# Minibinder variants against Trichinella replication protein A 14 kDa subunit

The target is the 14 kDa subunit of replication protein A from Trichinella, part of a complex that binds single-stranded DNA. The site is a largely hydrophobic helical surface bordered by loops that carry charged residues.

Target sequence: MADESWDNEPKVRITPTMLKSGRYNGKIVTLLGLIDSSDFANQSAILDIGERTKVNVKFKCEAIEVENCYAQLVCRVVNPKEVQCVYHTVFPPDMTAKMDVDSYLRAVNMYFIILSEPYFLEQHEEGQ

The binder has 63 residues and meets this site with three helices.

Starting sequence: MSPRIRAAAEFAVRINGGGEPLPTEREIRDALQIVLKYIPLVSDGDPEEAARIARFVRRTLAQ

A model of the two together, with the target as the first chain:
Amino acid sequence: MADESWDNEPKVRITPTMLKSGRYNGKIVTLLGLIDSSDFANQSAILDIGERTKVNVKFKCEAIEVENCYAQLVCRVVNPKEVQCVYHTVFPPDMTAKMDVDSYLRAVNMYFIILSEPYFLEQHEEGQ
Amino acid sequence: MSPRIRAAAEFAVRINGGGEPLPTEREIRDALQIVLKYIPLVSDGDPEEAARIARFVRRTLAQ
Repeated sequence: MADESWDNEPKVRITPTMLKSGRYNGKIVTLLGLIDSSDFANQSAILDIGERTKVNVKFKCEAIEVENCYAQLVCRVVNPKEVQCVYHTVFPPDMTAKMDVDSYLRAVNMYFIILSEPYFLEQHEEGQ
Repeated sequence: MSPRIRAAAEFAVRINGGGEPLPTEREIRDALQIVLKYIPLVSDGDPEEAARIARFVRRTLAQ
């Protein structure tokens, strides 16, 4: 394999707000969103990641051909509007129907906050 | 509610937008429950991390 660096890089699950910040440009991120449209001929898709944000996806793996399904994409960020997908998991229809993306994003924000809280790290060590 | 979790929520609100009202205890508890619901996704398949976060959240909610 010519490049295994993405597989060894830390990947961060981010929100649309984090993506737009530009802080993750060039990094490997995890995005969850709805495949709004796909263009198999160009190996690309539009991913709706919530917060009224759509991202252009270029596939560097097997392209997603189905539309109106949720998928989890591991991507390298080119810029806040374009990502290169290196791995994905497409949700089956019943999981897509249950997905509440606004609640999911609140969970991501809270999870990130908890892991960044200094008292959590200190308390966590004591409460093992 | 734990003072540490409230402080973390206040810090996060300031960082993400500032000027917004601080969340209520109910809103913080609801957000913690949502973390448990989505923990397989947000922990990115790391079972040790998932267990640490779940234990912390459940302990905090029990208070």

Every binding outcome comes from evaluating a predicted interface, so structures and outcomes alike are computed, not measured. Each step compares one mutation with the reference, the best design up to that point.

## Step 1: A8L

Binder Ala8, in helix 1, only grazes target Ile113. As long as A8L is included, the binder is predicted to outbind the starting design by a wide margin. Leu8 rests against target Glu117, and nearby binder residues also engage the target: Phe11 at Glu117 and Pro118, and Ile15 at Phe112. The larger side chain probably seats helix 1 better, outweighing some contact lost from helix 2. A8L enters the reference.

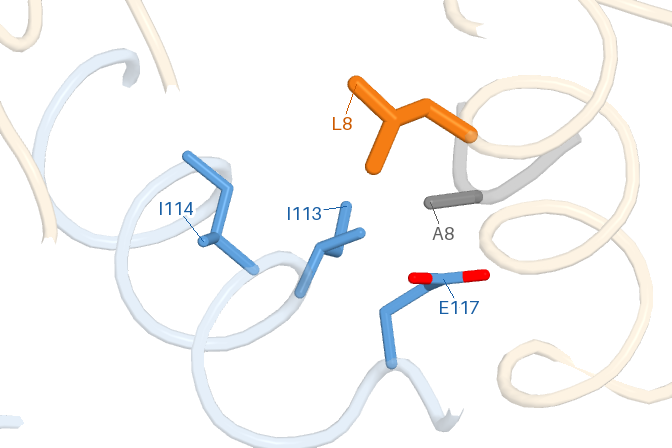
A8L, with the old side chain in gray, the new one in orange, and target Ile113, Ile114 and Glu117 in blue. Dashes in these pictures mark polar contacts in a single prediction; the discussion ignores those that don't recur across predictions.

## Step 2: D44Q

Binder Asp44, in the loop after helix 2, forms a salt bridge with target Arg13. Consider D44Q, which tends to worsen predicted binding. The neutral glutamine merely brushes target Val12 and Arg13, suggesting that the charge pairing matters. Asp44 stays.

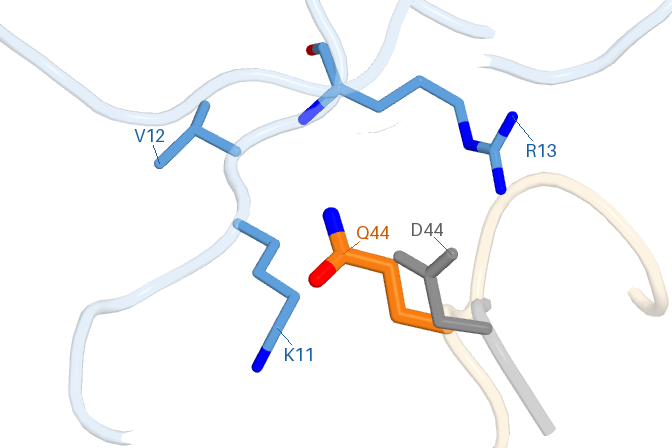
D44Q beside target Lys11, Val12 and Arg13.

## Step 3: L8Q

Binder Leu8 lies against target Glu117 in the reference. L8Q is expected to weaken binding severely. The variant cannot be placed reliably on the target, so its contacts cannot be interpreted. Since glutamine is roughly as large as leucine, the position plausibly needs nonpolar character as well as size. Leu8 is retained.

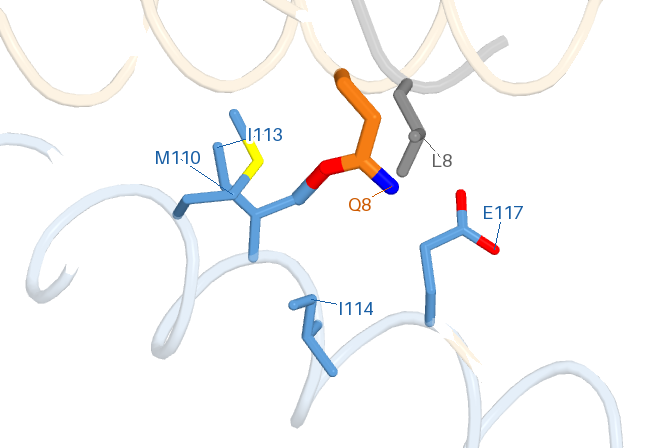
L8Q with target Met110, Ile113, Ile114 and Glu117.

## Step 4: S43T

Binder Ser43 ends helix 2 and touches target Tyr111. The binder bearing S43T outperforms the reference in the prediction. Thr43 keeps the same partner, while binder Leu8 gains target Ile113 and Ile114, and binder Val42 regains target Ala107. Contacts with target Arg13, Phe112 and Pro118 are lost, from binder Val42, Ile15 and Phe11 respectively. The added methyl group may settle the binder onto the hydrophobic surface. S43T is carried forward.

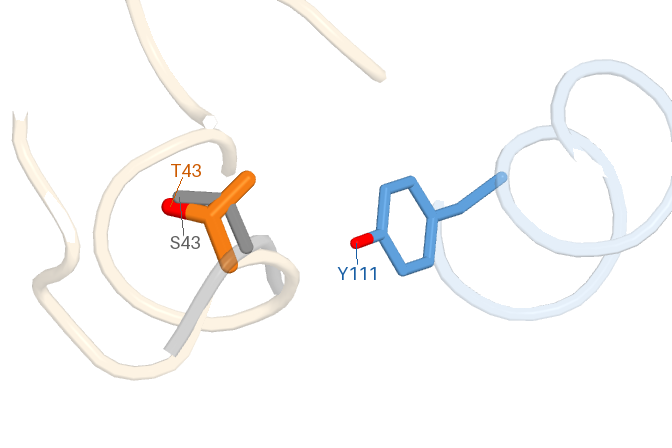
S43T next to target Tyr111.

## Step 5: A31S

Binder Ala31, in helix 2, sits against target Met110. All told, the A31S variant is predicted to bind about as well as the reference. Serine preserves the contact and is probably small enough to fit the same space. The reference keeps Ala31.

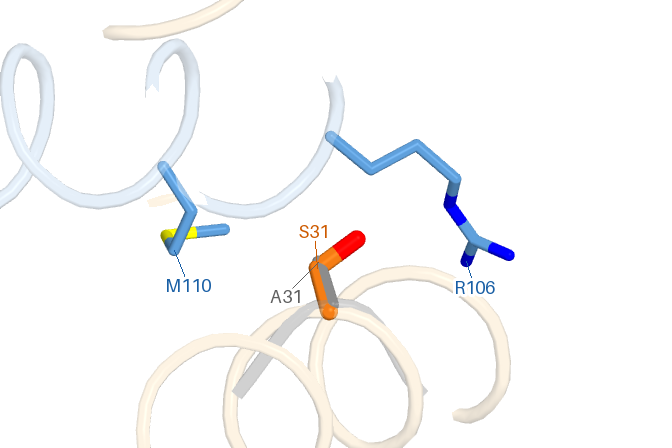
A31S with target Arg106 and Met110.

## Step 6: L32I

Binder Leu32, also in helix 2, contacts target Met110. The computed verdict on L32I is a probable impairment. Ile32 still reaches the methionine, but binder Ile28 no longer does. Branching nearer the backbone may disturb the fit there, and new contacts elsewhere with target Ile114, Pro118 and His124 apparently do not compensate. The mutation is dropped.

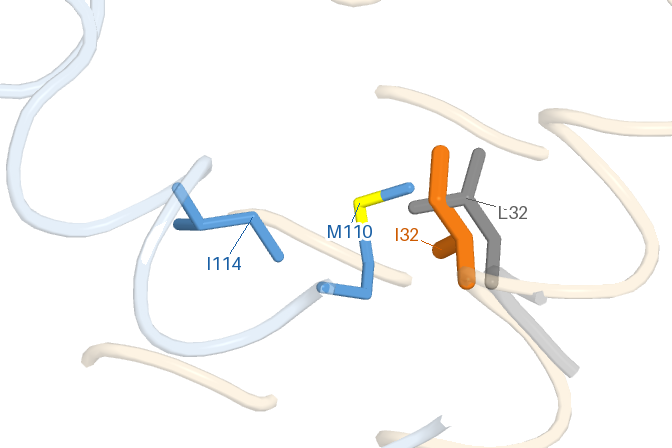
L32I near target Met110 and Ile114.

## Step 7: I53V

Binder Ile53, in helix 3, leans on target Tyr111. With I53V included, the binder is predicted to track the reference closely. Valine touches target Tyr111 and also Phe120, so a shorter branched side chain appears sufficient for this aromatic patch. Ile53 remains.

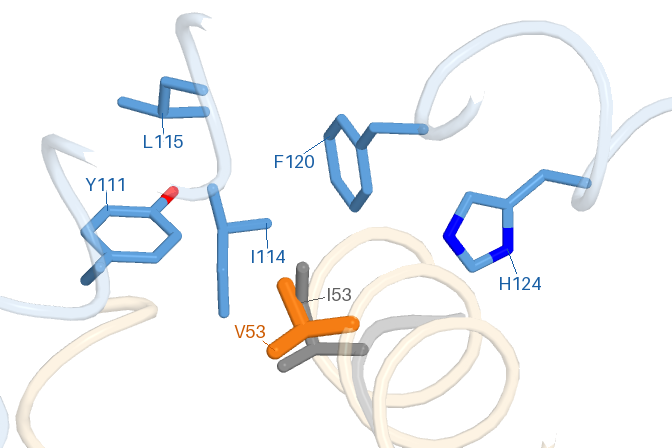
I53V with target Tyr111, Ile114, Leu115, Phe120 and His124.

## Step 8: R59L

Binder Arg59, in helix 3, has no persistent partner on the target. Consider R59L, which tends to leave modelled binding alone. Leucine finds no partner either, which probably explains why the lost charge matters little. The reference is unchanged.

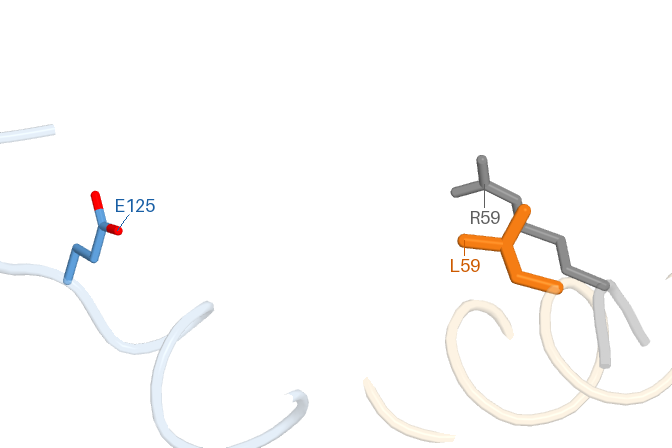
R59L and target Glu125.

## Step 9: D44G

Binder Asp44 still pairs with target Arg13 in the reference. D44G is expected to weaken binding. Glycine makes no lasting contact with the target and may loosen the loop. Because glutamine also falls short, however, the missing negative charge is the simpler explanation. Asp44 is kept.

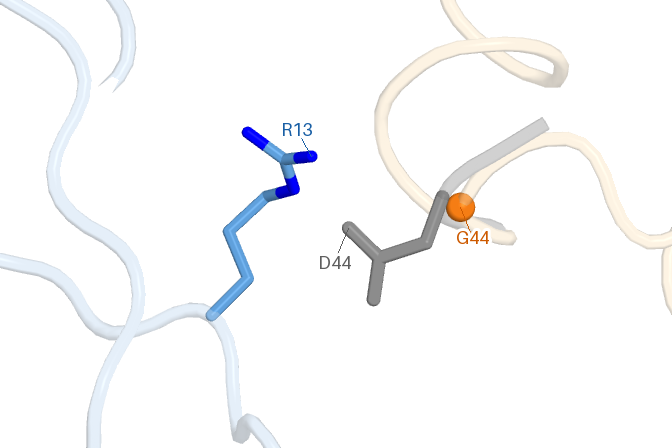
D44G beside target Arg13.

## Step 10: F11T

Binder Phe11, in helix 1, lies across target Ile113, Ser116 and Glu117. The binder bearing F11T is predicted to outperform the reference. Thr11 retains these partners, and binder Arg14 gains a hydrogen bond to the backbone of target Ser116. A compact polar side chain may suit this partly polar edge and leave room for the arginine. F11T joins the reference.

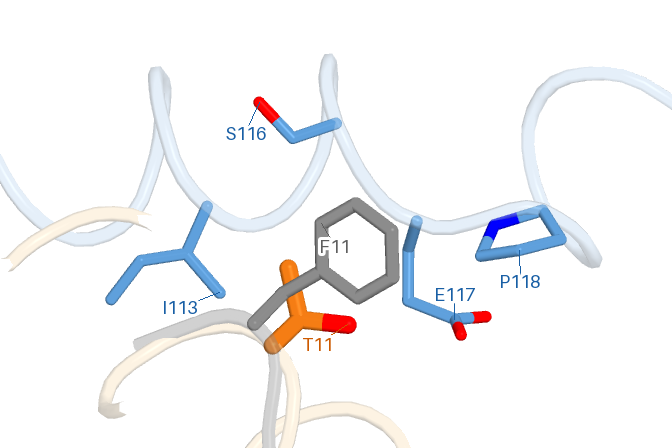
F11T with target Ile113, Ser116, Glu117 and Pro118.

## Step 11: R52A

Binder Arg52, in helix 3, rests on target Phe120. All told, the R52A variant shows essentially the same computed binding. Alanine keeps that contact, binder Thr11 gains a hydrogen bond to target Glu117, and binder Glu49 meets target Tyr111. The long side chain seems dispensable, or these gains offset its loss. Arg52 stays.

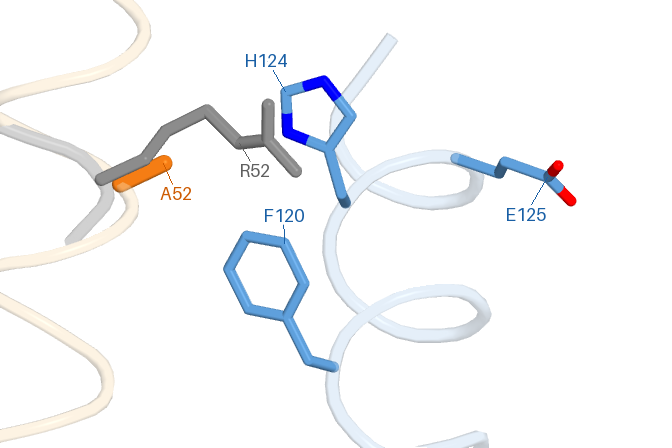
R52A near target Phe120, His124 and Glu125.

## Step 12: I34A

Binder Ile34, in helix 2, touches target Ser103, Arg106 and Ala107. The prediction for I34A on this target is a probable improvement. Ala34 contacts only Ala107 on the target, while binder Leu8 now reaches target Met110. Removing bulk may let the helices sit closer, and alanine also favors helix formation. I34A is carried forward.

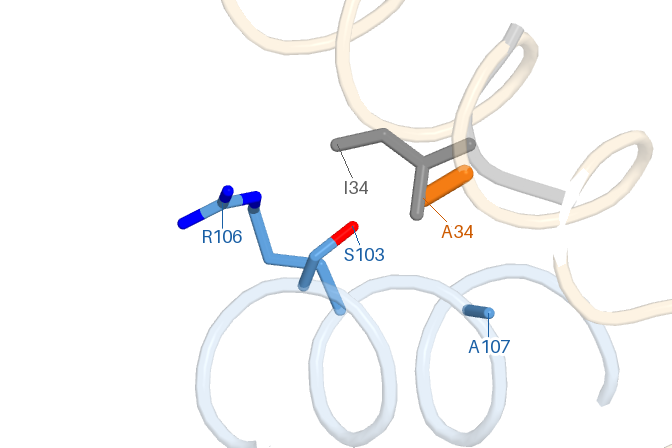
I34A opposite target Ser103, Arg106 and Ala107.

## Step 13: R55A

Binder Arg55, in helix 3, does not engage the target consistently. With R55A in place, predicted binding stays close to that of the reference. Alanine also lacks a partner, and although binder Arg52 picks up target Phe120, position 55 appears peripheral. The mutation is not adopted.

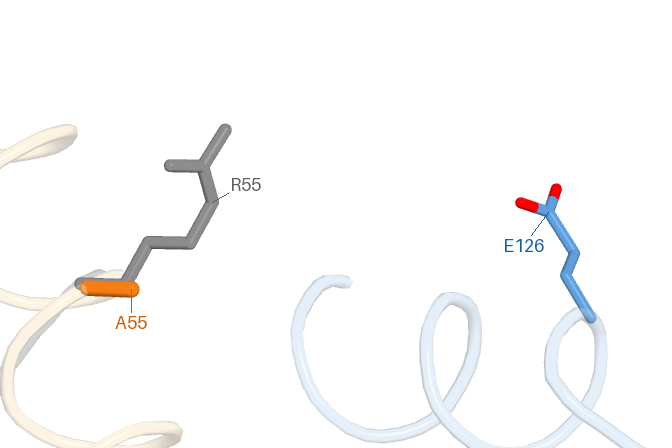
R55A and target Glu126.

## Step 14: V35T

Binder Val35, in helix 2, fits against target Ala107 and Met110. Consider V35T, which tends to leave predicted binding where it is. Threonine touches both residues only lightly, but its resemblance to valine in shape may make the hydroxyl tolerable. Val35 is retained.

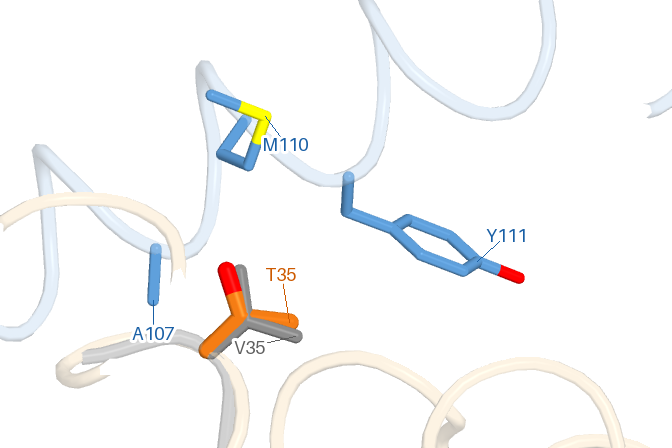
V35T with target Ala107, Met110 and Tyr111.

## Step 15: A12F

Binder Ala12, in helix 1, contacts target Ile113. A12F is expected to leave binding much as it is. The ring meets the same isoleucine and recruits no further partner, suggesting that its extra surface goes largely unused. Ala12 remains.

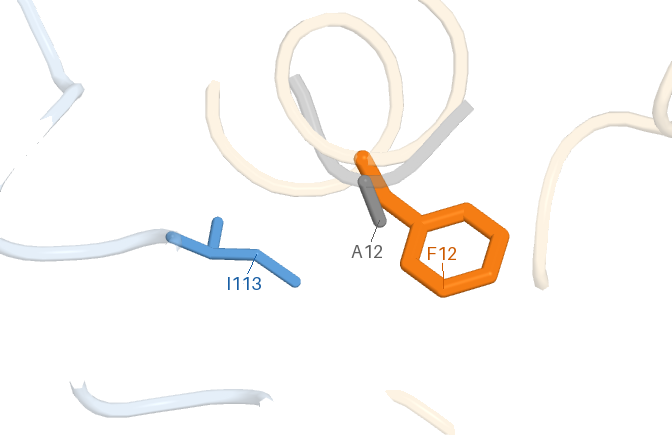
A12F next to target Ile113.

## Step 16: F56K

Binder Phe56, in helix 3, lies against target Ile114 and Phe120. The binder bearing F56K performs like the reference in the model. Lys56 gives up target Ile114, keeps Phe120, and both touches target Leu121 and forms a hydrogen bond to its backbone. These additions may balance the loss of the ring. The reference keeps Phe56.

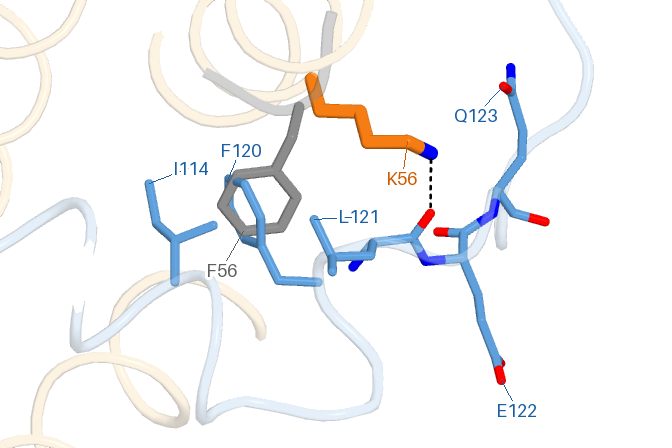
F56K with target Ile114, Phe120, Leu121, Glu122 and Gln123.

## Step 17: R4K

Binder Arg4, early in helix 1, has no sustained target contact in the reference. All told, the R4K variant is predicted to bind about the same. Lysine conserves the charge and only skims target Gln123, probably too lightly to matter. Arg4 stays.

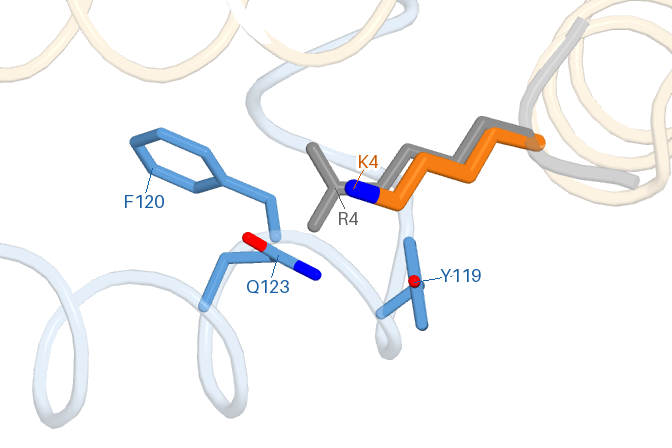
R4K near target Tyr119, Phe120 and Gln123.

## Final design: A8L/F11T/I34A/S43T

The best-ranked variant is A8L/F11T/I34A/S43T. It is predicted to bind far better than the starting design, and its interface is modelled with confidence.

Final sequence: MSPRIRALAETAVRINGGGEPLPTEREIRDALQAVLKYIPLVTDGDPEEAARIARFVRRTLAQ

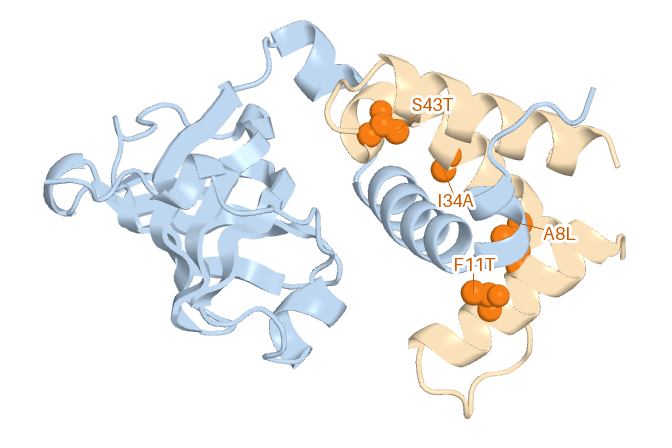
The final complex, with the target in pale blue, the binder in pale orange, and side chains that differ from the start as orange spheres.

## What the target wants from a binder

The predictions favor nonpolar coverage of the target helix around Ala107, Met110, Tyr111, Ile113 and Ile114. Binder position 8 has the largest effect: leucine spans target Met110, Ile113, Ile114 and Glu117, and ranks far above small alanine or polar glutamine. Leucine is also preferred to isoleucine at binder position 32, and threonine to serine at 43. Binder Tyr38, Leu41 and Val42 extend the interface over target Tyr104 and its neighbors, although their importance is untested.

At the margins, the predictions favor a negative charge at binder position 44 to pair with target Arg13. They also favor less bulk in places, with threonine over phenylalanine at binder position 11 and alanine over isoleucine at 34. The substitutions tried at binder positions 4, 12, 31, 35, 52, 53, 55, 56 and 59 make little computed difference, even where the residue touches the target.

On this computed evidence, a binder should avoid a very small or polar residue at position 8, isoleucine at 32, a neutral residue at 44, and bulky side chains at 11 and 34.